The target is a DUF5074 domain-containing protein from Emticicia.

Target sequence: MLDNFLSTRTFRNLSLISLTTLTLISCDKNESIPAQPYDEGVFVINSGNFFDNNGTLSLVSRNSKTASIDIFLKENNRSIAGGVTDYSEMDEKGIILIDNSTDGKDAIEIVDAHTFKSIASIKGEIDNPRKVVKAGNNKAYITCWDTFNPDYSYKQGFVAVLDLATNKITKKIPVDKGAESIVVIGTNAYVGNVGSQKTIKVIDTQKDEVSATIEVGANPSNFILDASNKIWMVAEKELRLFNPSTRLVETKLKAGSNDKKSPSSLSISSDKKTLYCTYNFYDSADGYKLKGEINAIDIATGTSKTFINRTFSSVGFDSKSGQIFTSLIPSYKQAGYIFRYQASGTLIDSVKTEIAPSGFYFK

Starting binder: MKELEEFLEKRLRPDEAAELVEIIEYDINTSKTPQEALEKVYETLPEYQAIYGGLPYRFIGKVATFVAKNILGVDDFDFEEFLEQ

All structures and binding effects described here are computed predictions, not laboratory measurements.

## Step 1: F59K

Binder loop residue F59 rests against target Y152. Replacing it with lysine is predicted to diminish binding sharply, so the starting design remains the parent. K59 still touches Y152 and adds a hydrogen bond to its backbone, which apparently cannot compensate for losing contact between two aromatic rings.

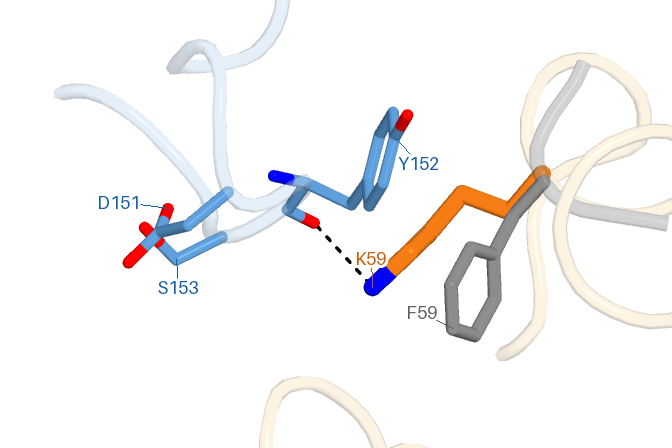
F59K beside target D151, Y152 and S153, with the old side chain gray, the new one orange and target residues blue. These views use one predicted model apiece and draw its polar contacts as dashes; only those that persist from model to model count as bonds in the text.

## Step 2: Y57S

In the same binder loop, Y57 contacts target F50 and F51. The serine variant comes out ahead in the prediction and becomes the parent. S57 touches only F50, while binder Y42 and E43 gain contacts with target K333 and Y332, respectively. A smaller residue may let helix 3 settle closer.

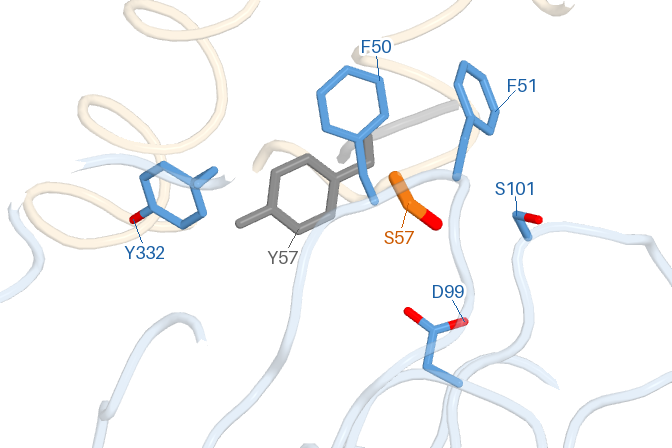
Y57S with target F50, F51 and Y332.

## Step 3: K10I and I23M

Binder K10 in helix 1 forms a salt bridge with target D151, and I23 in helix 2 lies against target Y282 and Y288. By the model, the double mutant is much less likely to bind, and it is discarded. M23 retains both tyrosine contacts, whereas I10 meets target Y152 and S153 without a salt bridge. The lost charge pair is a plausible cause, though neither mutation is isolated.

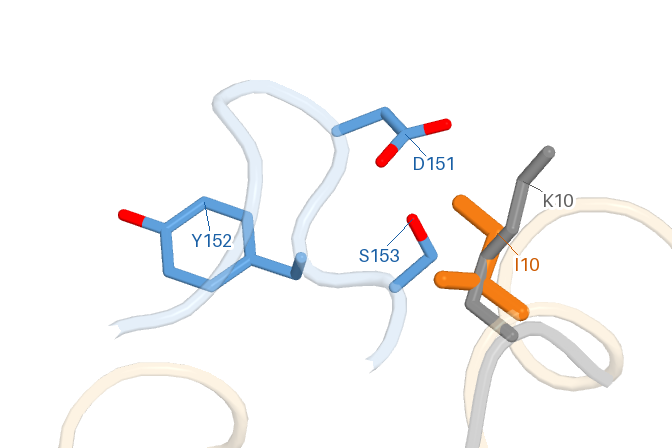
K10I near target D151, Y152 and S153.

## Step 4: R13E and P46M

Binder loop residue R13 sits against target K237, while P46 in helix 3 touches target F50 and Y332. Together the mutations give a better predicted binder, and both are kept. E13 hydrogen-bonds to target S196, and M46 contacts target F51 and Y332. Relief of repulsion near K237 could contribute, as could a flexible hydrophobic side chain between the rings.

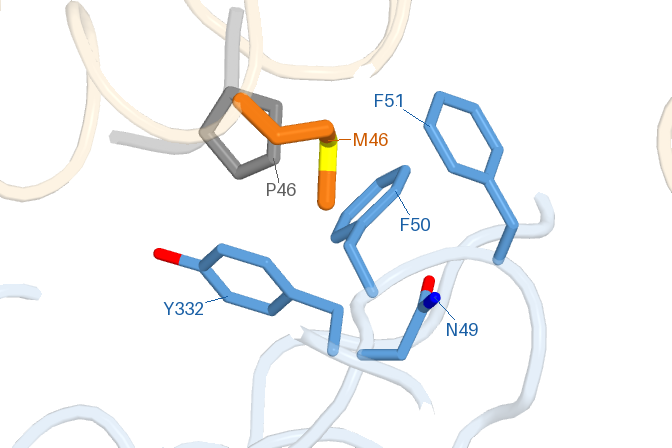
P46M among target F50, F51 and Y332.

## Step 5: E16N and K62D

Binder E16 in helix 2 grazes target K237, and K62 in helix 4 leans on target Y152. This pair of mutations is predicted to boost binding and carries forward. N16 hydrogen-bonds to target K261 and D62 to Y152, which also gains contacts from binder F7 and K10. Fuller engagement of this tyrosine may help offset a lost salt bridge between binder D15 and target K237.

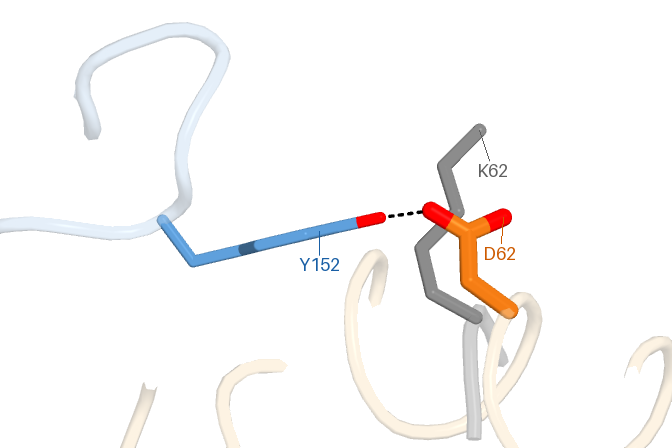
K62D next to target Y152.

## Step 6: R11Q, Y48A and F59H

Binder R11 in helix 1 hydrogen-bonds to target Y154 and the Y152 backbone. Binder Y48 in helix 3 contacts target Y282, and loop residue F59 contacts target Y152. The model makes the triple mutant more likely to bind, so it becomes the parent.

Q11 keeps the backbone bond and touches both tyrosines, A48 largely withdraws from Y282, and H59 spans target F148 and Y152. Binder K10 also regains its salt bridge to target D151. Histidine preserves the ring that lysine removed, which may help, but the individual contributions are unresolved.

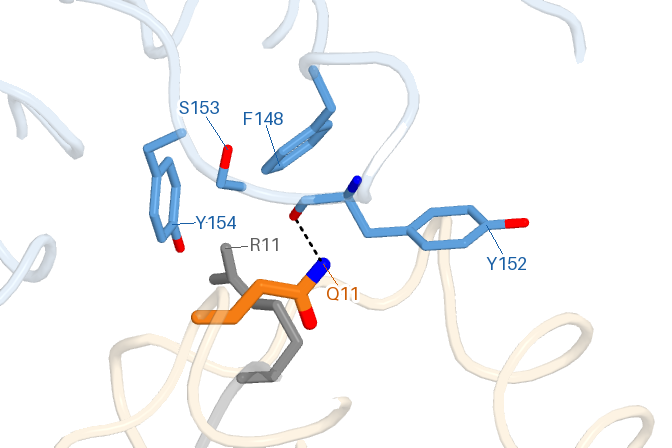
R11Q with target F148, Y152, S153 and Y154.

## Step 7: Y42F and A50V

In binder helix 3, Y42 lies against target F51 and A50 just reaches target Y332. Predicted binding is essentially unchanged, and the parent stays. F42 preserves the F51 contact and V50 meets target S313, suggesting that the hydroxyl at position 42 is dispensable.

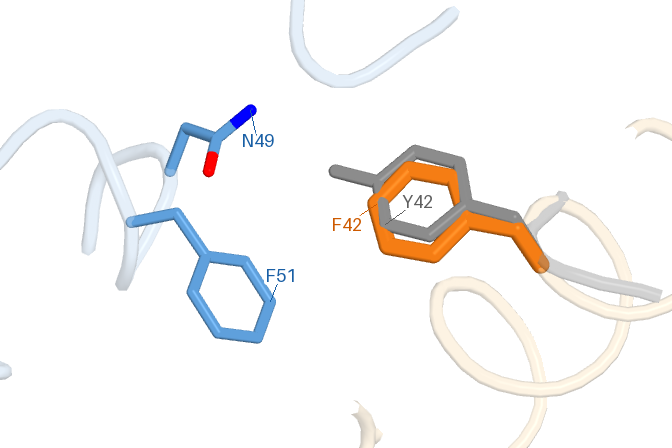
Y42F beside target N49 and F51.

## Step 8: E47P, R58Q and L83V

Binder loop residue R58 forms salt bridges with target D99, D103 and D106. Binder E47 (helix 3) touches target L290, and L83 (helix 5) touches target F51. The variant comes out behind in the prediction and is dropped. Q58 keeps a hydrogen bond to target N128 but loses the salt bridges, a likely cost in so acidic a pocket. P47 may also strain its helix, and V83 scarcely reaches F51.

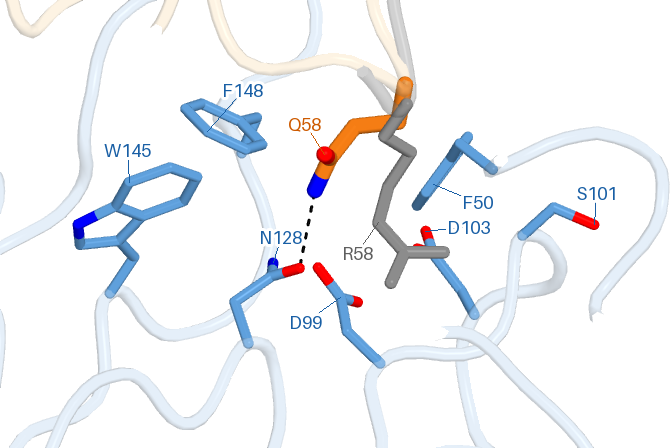
R58Q among target F50, D99, D103, N128 and F148.

## Step 9: K10E and G54A

Binder K10 pairs with target D151, while the backbone of loop residue G54 hydrogen-bonds to target Y154. Mutating both yields a poorer predicted binder, which is not retained. A54 keeps its bond and adds contact with target V194, but E10 puts a negative charge beside D151. Repulsion is a reasonable explanation, although losing glycine's flexibility could also matter.

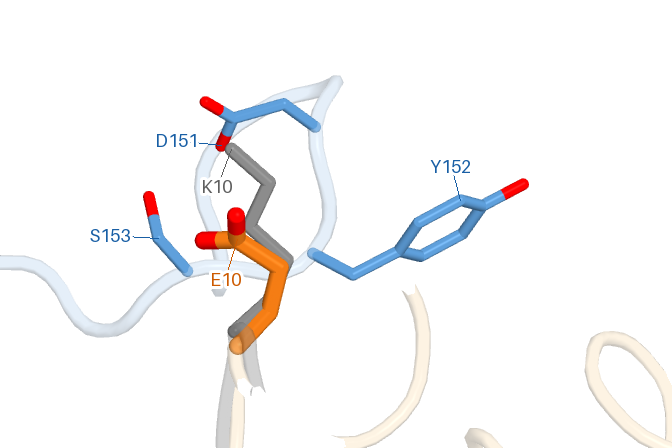
K10E near target D151, Y152 and S153.

## Step 10: A50K

Binder A50 makes only marginal contact with target Y332. With lysine here, the design comes out about level in the prediction, and alanine stays. K50 lies against Y332 and hydrogen-bonds to target S47, but binder E19 loses its salt bridge to target K261. The gains and losses may cancel.

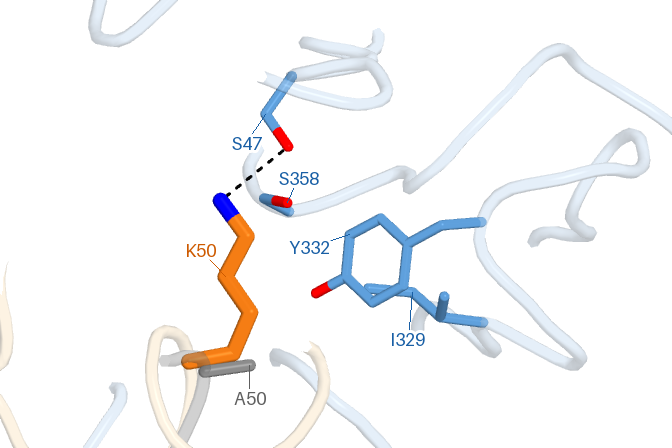
A50K with target S47, I329, Y332 and S358.

## Step 11: E19D

In binder helix 2, E19 pairs with target K261 and touches target Y282. The model finds the shorter variant about as likely to bind, leaving the parent in place. D19 gives up the tyrosine contact but holds the salt bridge, so either acid appears to serve.

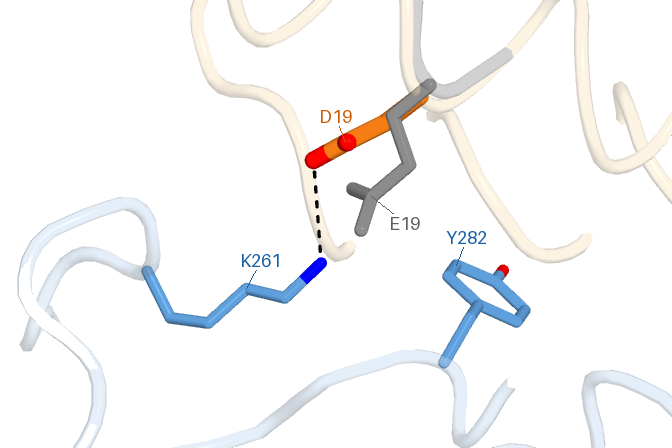
E19D beside target K261 and Y282.

## Step 12: E13Y and M46D

Binder E13 now only brushes target S196, N219 and K237, while M46 contacts target F51 and Y332. The mutant falls far behind in the prediction and is discarded. Y13 gains contact with target A218 and a hydrogen bond to E236, but binder D46 and Y42 both lose target F51. Placing a charge against this aromatic patch is the likelier cause, though Y13 may share responsibility.

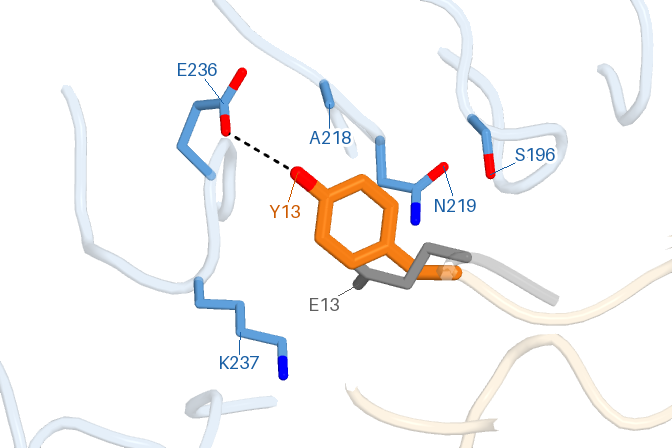
E13Y near target A218, E236 and K237.

## Step 13: L12Y

Binder loop residue L12 lightly touches target S196. Tyrosine here is predicted to diminish binding, so leucine remains. Y12 makes no consistent target contact, and the interface contacts do not explain the decline.

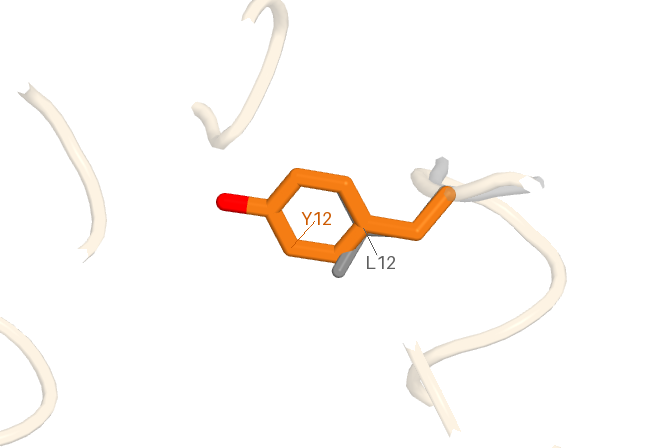
L12Y, with no target residue close enough to be drawn.

## Step 14: I51L and H59F

Binder I51 in helix 3 contacts target Y282 and L290, and H59 contacts target F148 and Y152. By the model, this variant is less likely to bind, and neither mutation is kept. Both new residues retain those partners, and L51 adds target N280. Elsewhere, binder R58 loses its hydrogen bond to the target N100 backbone, hinting at a shifted fit that cannot be assigned to either mutation.

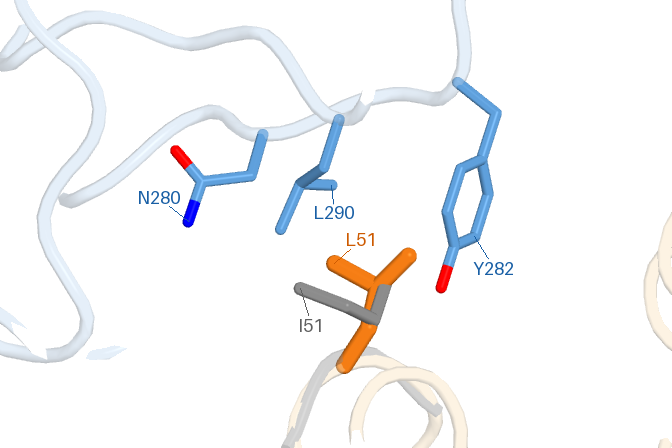
I51L with target N280, Y282 and L290.

## Step 15: L83Y

Near the binder's C-terminus, L83 rests on target F51. The tyrosine variant is a comparable predicted binder, and the parent stands. Y83 keeps that contact and hydrogen-bonds to target N49, D52 and K333. These bonds may merely replace bonds to water.

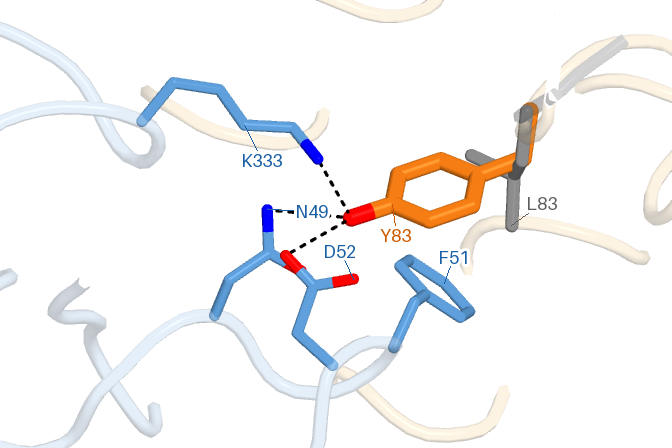
L83Y among target N49, F51, D52 and K333.

## Final design and target preferences

The best design emerges from step 6 and is a far better predicted binder than the start, with a confidently modelled interface. It carries R11Q, R13E, E16N, P46M, Y48A, Y57S, F59H and K62D.

Final binder: MKELEEFLEKQLEPDNAAELVEIIEYDINTSKTPQEALEKVYETLMEAQAIYGGLPSRHIGDVATFVAKNILGVDDFDFEEFLEQ

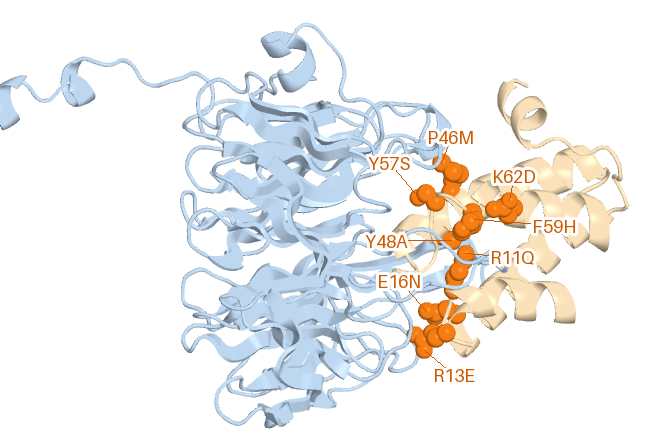
The final complex, with the target pale blue, the binder pale orange and side chains that differ from the start as orange spheres.

The predictions favor complementary charges: binder R58 among target D99, D103 and D106, binder K10 beside target D151, and an acid at position 19 facing target K261. They also favor covering the target's aromatic residues. Binder M46 and a ring at position 42 meet target F51, binder I23 and I51 meet target Y282, and binder Q11, H59 and D62 surround target Y152. Many of these preferences rest on combined mutations. Single mutations support serine over tyrosine at binder position 57, a ring over lysine at 59, and leucine over tyrosine at 12.

The predictions argue against removing the binder's positive charges at 10 and 58 or placing an acid at 46. Extra hydrogen bonds from positions 50 and 83 bring no clear predicted gain, suggesting that matched charge and well-fitted packing matter more to this target than added contacts alone.